# Designing a minibinder against MraZ

The target is the transcriptional regulator MraZ from Micropruina.

Target sequence: MFLGTHTPKLDDKGRFFLPAKFREELNGGLVITRQPERCLGIFTPVAYQAAADRMMSASSGLAKVRSQQRMFASGAESSAPDGQGRISVPEHLRRYAGLQREVVVIGALDHIEVWDAEAWATYAAAQEEAFAELDDEEYGAG

Starting binder sequence: SAAERAELREIAEELAYAARALGGEDDPEYARIIRETARARTREGLRRQGRRFMRRLRGTPDLASFLRFFARVILPRLQ

Modelled complex:
Amino acid sequence: MFLGTHTPKLDDKGRFFLPAKFREELNGGLVITRQPERCLGIFTPVAYQAAADRMMSASSGLAKVRSQQRMFASGAESSAPDGQGRISVPEHLRRYAGLQREVVVIGALDHIEVWDAEAWATYAAAQEEAFAELDDEEYGAG
Amino acid sequence: SAAERAELREIAEELAYAARALGGEDDPEYARIIRETARARTREGLRRQGRRFMRRLRGTPDLASFLRFFARVILPRLQ
Repeated sequence: MFLGTHTPKLDDKGRFFLPAKFREELNGGLVITRQPERCLGIFTPVAYQAAADRMMSASSGLAKVRSQQRMFASGAESSAPDGQGRISVPEHLRRYAGLQREVVVIGALDHIEVWDAEAWATYAAAQEEAFAELDDEEYGAG
Repeated sequence: SAAERAELREIAEELAYAARALGGEDDPEYARIIRETARARTREGLRRQGRRFMRRLRGTPDLASFLRFFARVILPRLQ
């Protein structure tokens, strides 16, 4: 289980320090891959397999095709934290997610997400605004 | 239907699990959200508890984890 939000920096080689609380679960290896929101996901091998299985079992239609294409096209790469607890992000994944020096690392329960800091700020603000509008409708309805 | 009720119960369990993981047992407001989530019997009820939990997390570092969890795990099943 992965919780919390951290703001490490990428170094010149595309590495960042993994938050200490995440290292224990990833000592057995990790899979880093693309996410449809233009962020990256970091999974344990078991969690990655479970996510892949869910995508393969998705119902037919456009959602299934997009889910399979996303997992297939994500360029998933197996790795492990180095001896200092850093994760190296391959250049093509840094490009996909638009990662610059400032990143946000989020525990998303069954996996970790890595976002460009400005992209996350934009996403989070939009989500908080959408939920504020739902709160207003609930009060007005209720 | 019995199948729809069983699915809503599973979704409620997932949301309650996230609430315990993110909120902790010591906070009475999280405890209330967990109890009400376990009692929810409708999609609207589950959405209401999700919004309540999100409101409680505003301004904390845990909001991000919940936003991503809710969008990925809960919302697709509540459609």

All structures and binding outcomes here come from computation, and none has been measured.

## Helix 4 and its neighbours on helix 3

The variant with binder mutations L63F and A64P looks, by prediction, like a far better binder than the starting design. L63 only grazes the target's E128, whereas F63 rests against its F131, plausibly a favorable pairing of rings. P64 keeps alanine's contacts with target I106 and W120 and may stiffen the start of helix 4. Both mutations enter the current lead, though their effects cannot be separated.

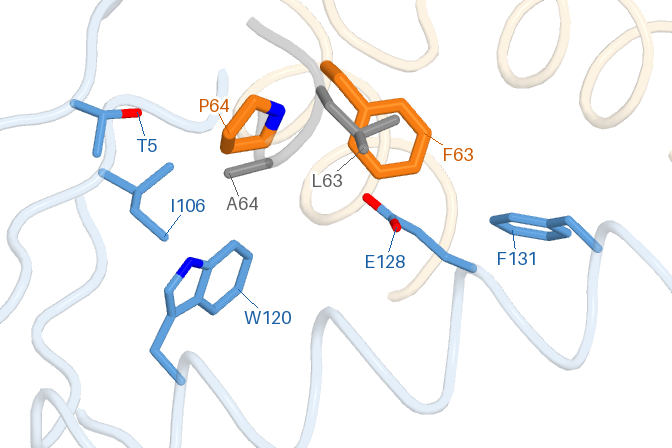
A64P and L63F near target I106, W120 and F131, with old side chains gray, new ones orange and target residues blue. These views use one predicted model apiece and draw its polar contacts as dashes; the text follows the consensus of the predictions, so the two can differ.

With E44R and R58K, the binder is predicted to bind much less readily than the current lead. R44, replacing a residue with no steady contact, only brushes target E138. Lysine moves position 58's salt bridge from target D135 to E128, and binder F63 leaves target F131.

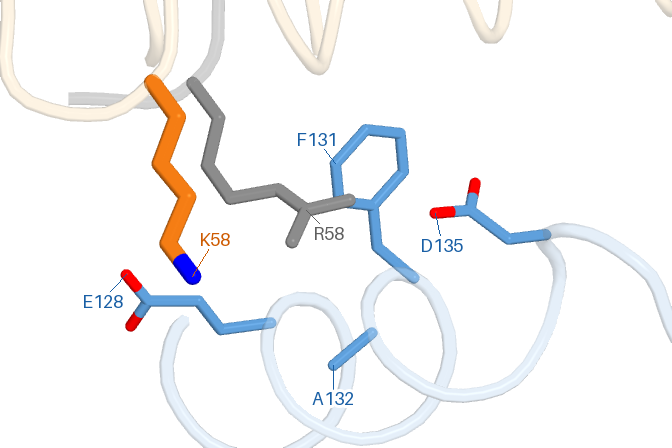
R58K beside target E128, F131 and D135.

With R55E and R77Q, the binder likely ranks far below the current lead. R55 pairs with target D135 and lies against Y139; glutamate does neither and may be repelled by this acidic region. Q77 removes a like-charge encounter with the target's R54, but also the packing there, and the pose shifts.

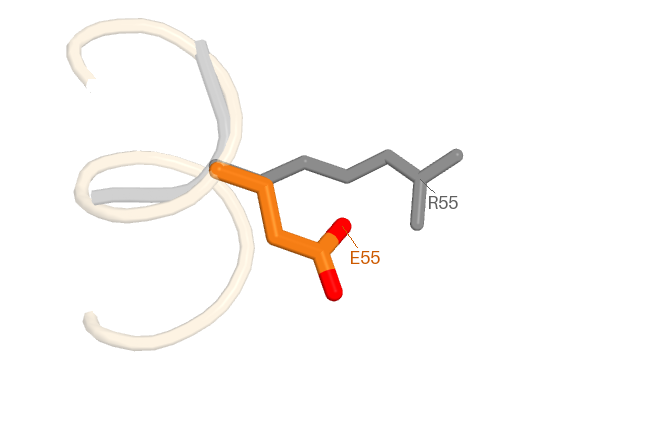
R55E, with the old binder laid onto the new pose.

The binder with F63Q and R77L should bind far less avidly. Q63 trades ring packing on target F131 for a hydrogen bond to E128, while L77 loses touch with target R54. The binder repositions, and its P64 leaves target W120.

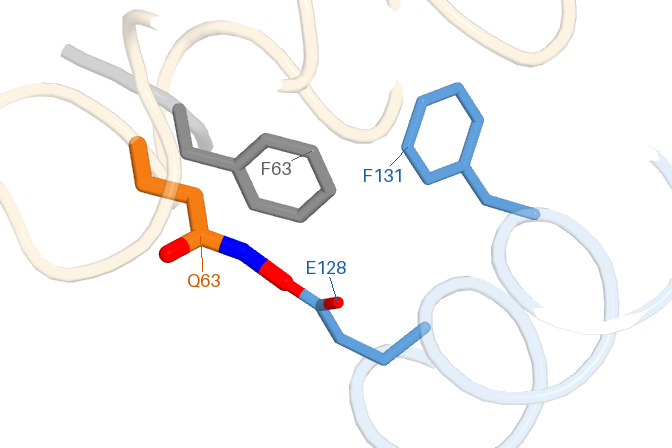
F63Q beside target E128 and F131.

## Around the target's W120

Predicted binding of the R68H, A71V variant is severely impaired. In the current lead, A71 grazes target Y123, while R68 forms salt bridges with target E37 and E113, packs against W115, W120 and Y123, and hydrogen-bonds to Y123. Shorter, mostly uncharged histidine probably cannot replace this, but the variant yields no reliable pose to inspect.

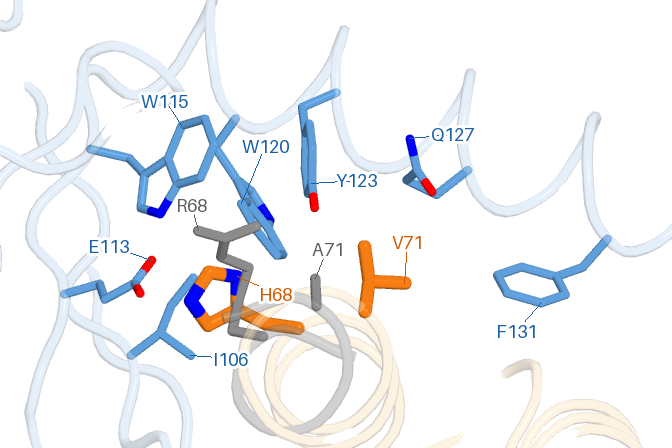
R68H and A71V near target E113, W115, W120 and Y123.

For A18V, R55M and R68E, the computed verdict is much worse binding. A18 has only marginal contact with target L109, but the other mutations remove arginines that form salt bridges. E68 would bring negative charge toward target E37 and E113, a plausible penalty, although the pose is too uncertain to tell.

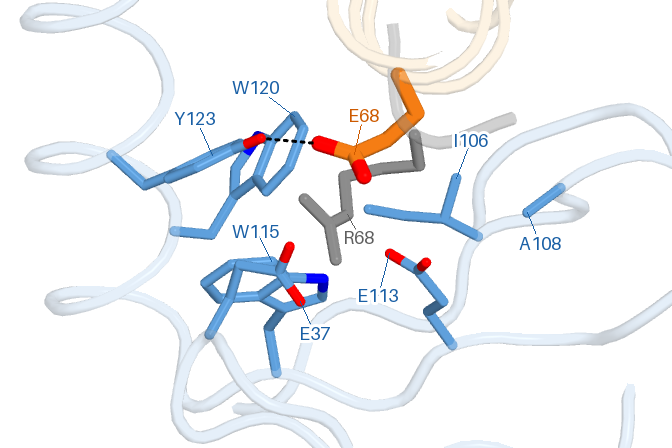
R68E near target E37, E113 and W120.

The R55Y, P64V variant looks like a far worse binder in the model. Tyrosine cannot form R55's salt bridge with target D135, and valine lacks the backbone constraint of the proline lying against target I106 and W120. With no dependable pose, either could be responsible.

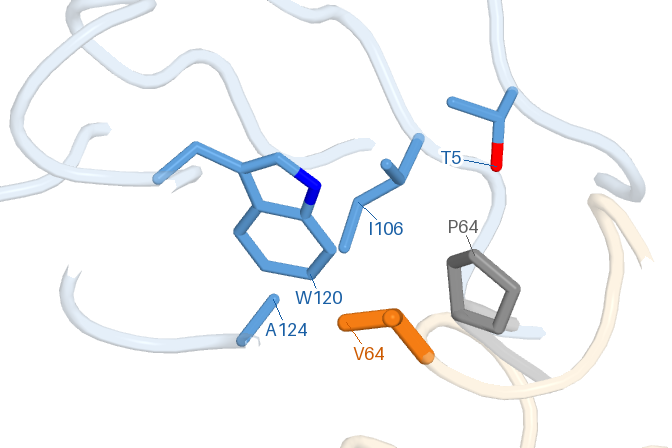
P64V near target T5, I106 and W120.

## The target's F131 and the G107 backbone

Carrying M54F, R58K and S65T, the binder is predicted to bind about as before. Binder F54 adds target E128 to methionine's contact with F131, and K58 again switches from D135 to E128. T65 loses serine's hydrogen bond to the target's G4 backbone, keeps the one to G107, and packs against G107 and L109. Gains and losses may cancel, and the current lead stays.

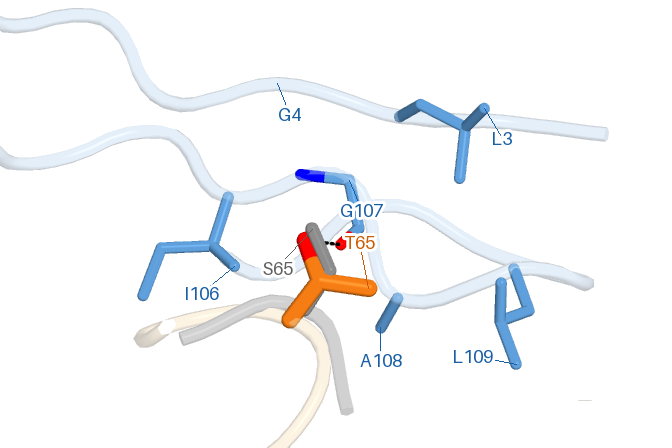
S65T beside target G4, G107 and L109.

With V73N and R77Y, the binder likely falls far below the current lead. V73 skims target R54, D110 and H111, and R77 lies against that same R54; neither replacement makes steady contact. The pose shifts, and binder F63 moves from target F131 to E128.

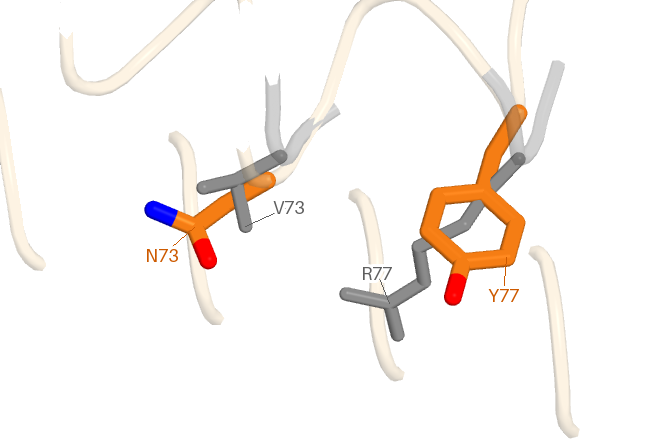
R77Y and V73N, with the old binder laid onto the new pose.

The binder with R51Q and M54W should bind less avidly. Q51 gives up arginine's packing on target L134 and salt bridge to E138, instead touching F131 and hydrogen-bonding to D135. W54 spreads beyond target F131 to Q127 and E128, but in the shifted pose binder F63 loses F131. A larger side chain's extra contacts need not add up to a gain.

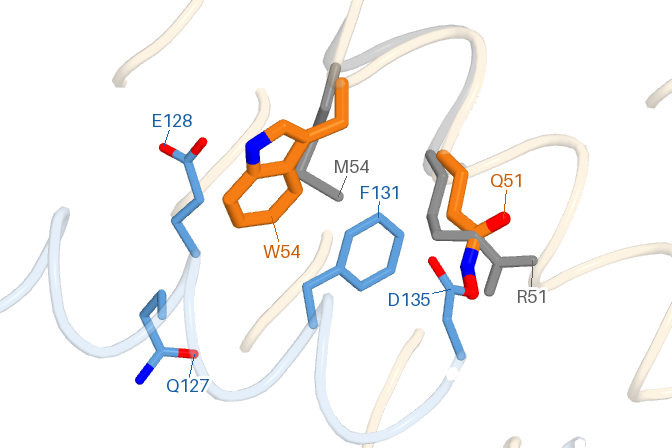
R51Q and M54W near target Q127, E128, F131 and D135, with the old binder laid onto the new pose.

Predicted binding of the E44R, G50I, S65T variant is improved. R44 again only brushes target E138, and T65 again trades the G4 hydrogen bond for packing on target G107 and L109. I50 reaches target F131, where glycine made no steady contact. The pose shifts, bringing binder R47 onto target F131 and L134 while R55 loses D135 and Y139.

Covering F131 with isoleucine is an attractive explanation, since the other two mutations appeared earlier without a gain, but they had different partners then. All three join the current lead.

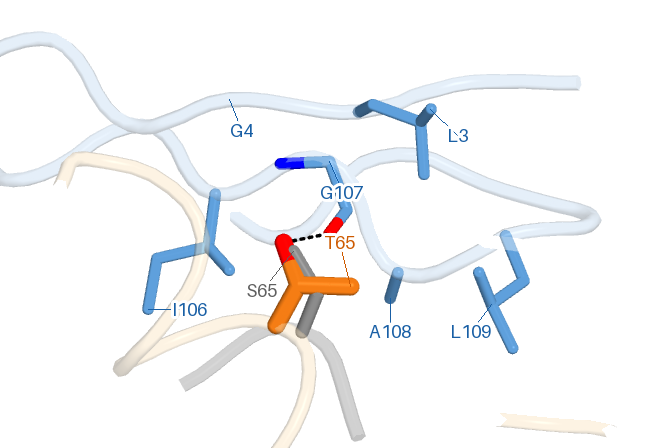
S65T near target L3, G4, G107 and L109.

## Helix 1 and the target's loops

For A21V, R68V and Q79L, the computed verdict is worse binding. V21 adds target L3 to alanine's contact with M1, while L79 retains little of glutamine's contact with target L134. V68 keeps only target W120 from arginine's network. Binder R72 picks up a salt bridge to target E37, apparently without making up the loss.

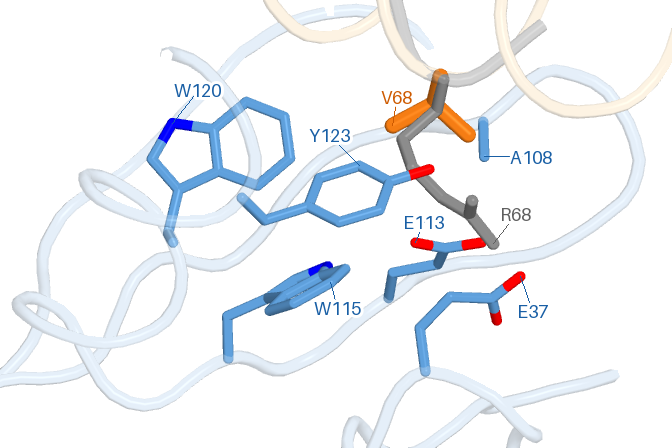
R68V near target E37, E113, W120 and Y123.

The F69V, V73N variant looks like a worse binder by prediction. V69 still touches target L109, though presumably with less surface than phenylalanine, and position 73 has no steady contact before or after. Elsewhere, binder P61 loses its hydrogen bond to the target's T5 backbone.

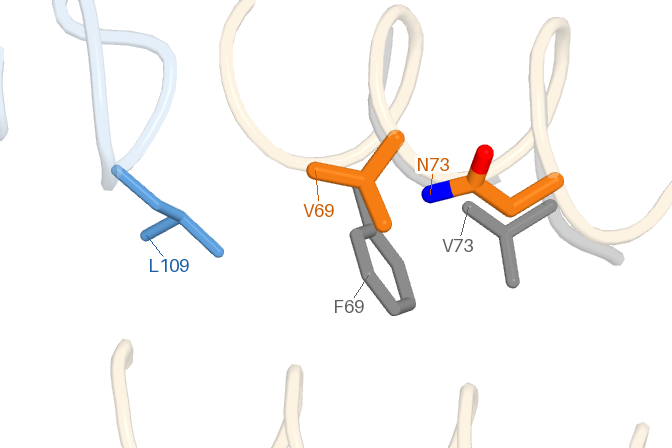
F69V and V73N, with target L109.

With L15F and G45E, the binder is predicted to bind more readily. Neither position makes steady contact with the target before or after, so direct contacts do not explain the gain. The mutations may act through the binder's fold, since glutamate favors a helix more than glycine does. Binder R51 gains a hydrogen bond to the target's F131 backbone and L67 reaches E128, while L78 loses F131 and L134. Both mutations join the current lead.

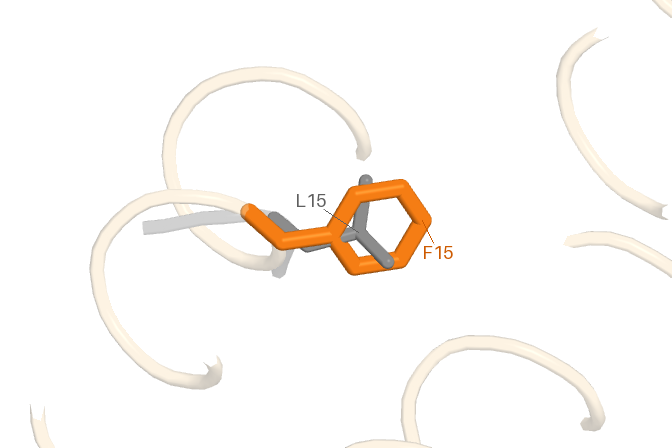
L15F in the binder, with no target residue close enough to draw.

## Along the target helix from W120 to L134

With R51H, P64I and A71V, the binder likely ranks far below the current lead. H51 touches target F131, L134 and Y139 but lacks arginine's salt bridge to D135 and hydrogen bond to the F131 backbone. I64 keeps target W120 while losing T5 and I106. V71 only grazes target E37 and Y123, where alanine sat against Y123 and Q127. The pose shifts, taking binder R47 and I50 off target F131.

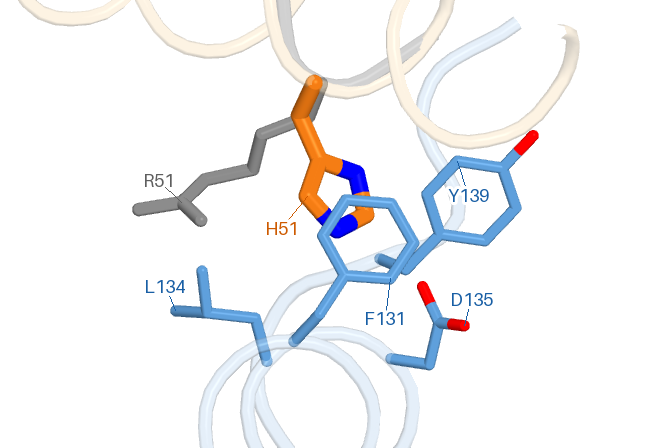
R51H near target F131, L134, D135 and Y139, with the old binder laid onto the new pose.

The binder with F63N and L67F should bind far less avidly. F63 by now rests on target E128, and N63 makes no steady contact. F67 adds target Q127 to leucine's contacts with W120, A124 and E128, yet binder P61 loses its bond to the target's T5 backbone. The loss at 63, crowding at 67 or both may be responsible.

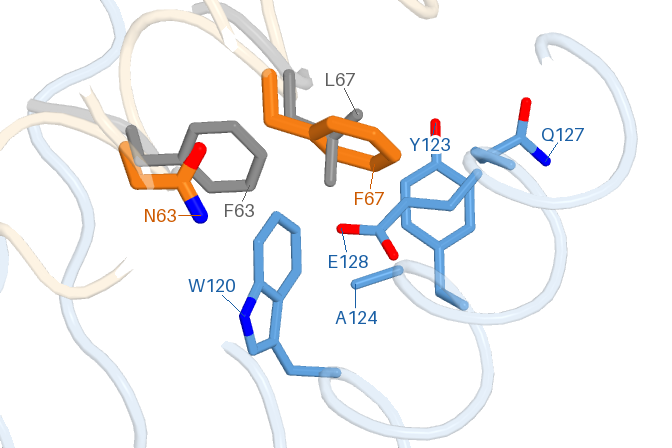
L67F and F63N near target W120, A124, Q127 and E128.

Predicted binding of the R58H, F63I, L75V variant is severely impaired. H58 loses arginine's salt bridge to target E128, and I63 scarcely reaches that glutamate. V75 loses leucine's contact with target F131. All three replacements are shorter, which probably leaves the target helix less well covered.

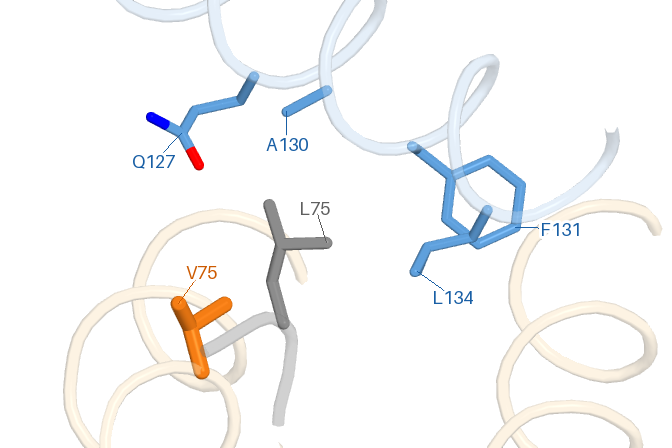
L75V near target Q127, A130, F131 and L134.

For A21W, P64Q and F70M, the computed verdict is much worse binding. W21 and M70 keep their predecessors' contacts with target M1 and F131, respectively. Q64 still touches target T5 and W120 and adds a hydrogen bond to W120, but loses I106. Binder R47 and R51 also lose interactions with target F131. A polar, flexible side chain may suit position 64 less than proline does.

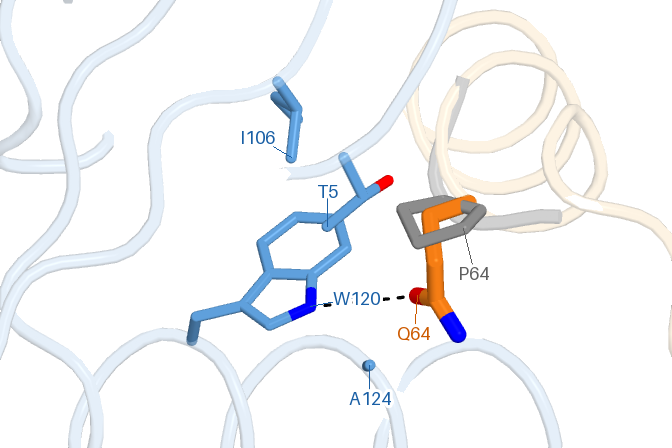
P64Q near target T5, I106 and W120.

## What the target wants from a binder

The best design carries L15F, E44R, G45E, G50I, L63F, A64P and S65T. It is predicted to bind far better than the starting design, with a confidently modelled interface.

Final binder sequence: SAAERAELREIAEEFAYAARALGGEDDPEYARIIRETARARTRRELRRQIRRFMRRLRGTPDFPTFLRFFARVILPRLQ

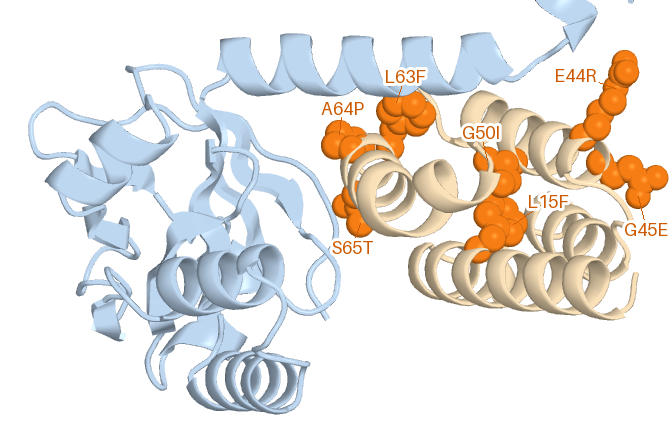
The final complex, with the target pale blue, the binder pale orange and side chains that differ from the start as orange spheres.

Because mutations always came in groups, the preferences at single positions are inferences. The predictions favor nonpolar cover for target F131, supplied by binder I50, M54, F70 and L75 and the long side chains of R47 and R51. Along helix 4, they favor phenylalanine at 63 against target E128, proline at 64 against I106 and W120, leucine at 67 and a small alanine at 71. Position 65 suits a hydroxyl that bonds to the target's G107 backbone, with binder F69 covering target L109 nearby.

The predictions also favor long, positive side chains facing the target's acidic residues: binder R68 at E37 and E113, R51 at D135, and R58 at E128. Every variant replacing R51, F63, P64 or R68 in the lead of its day is predicted to bind worse. The same holds for R55 and R77, although neither makes steady contact in the final interface. The predictions argue against removing these arginines, shortening the side chains that cover the target helix, and trading nonpolar packing at 63 or 64 for a hydrogen bond.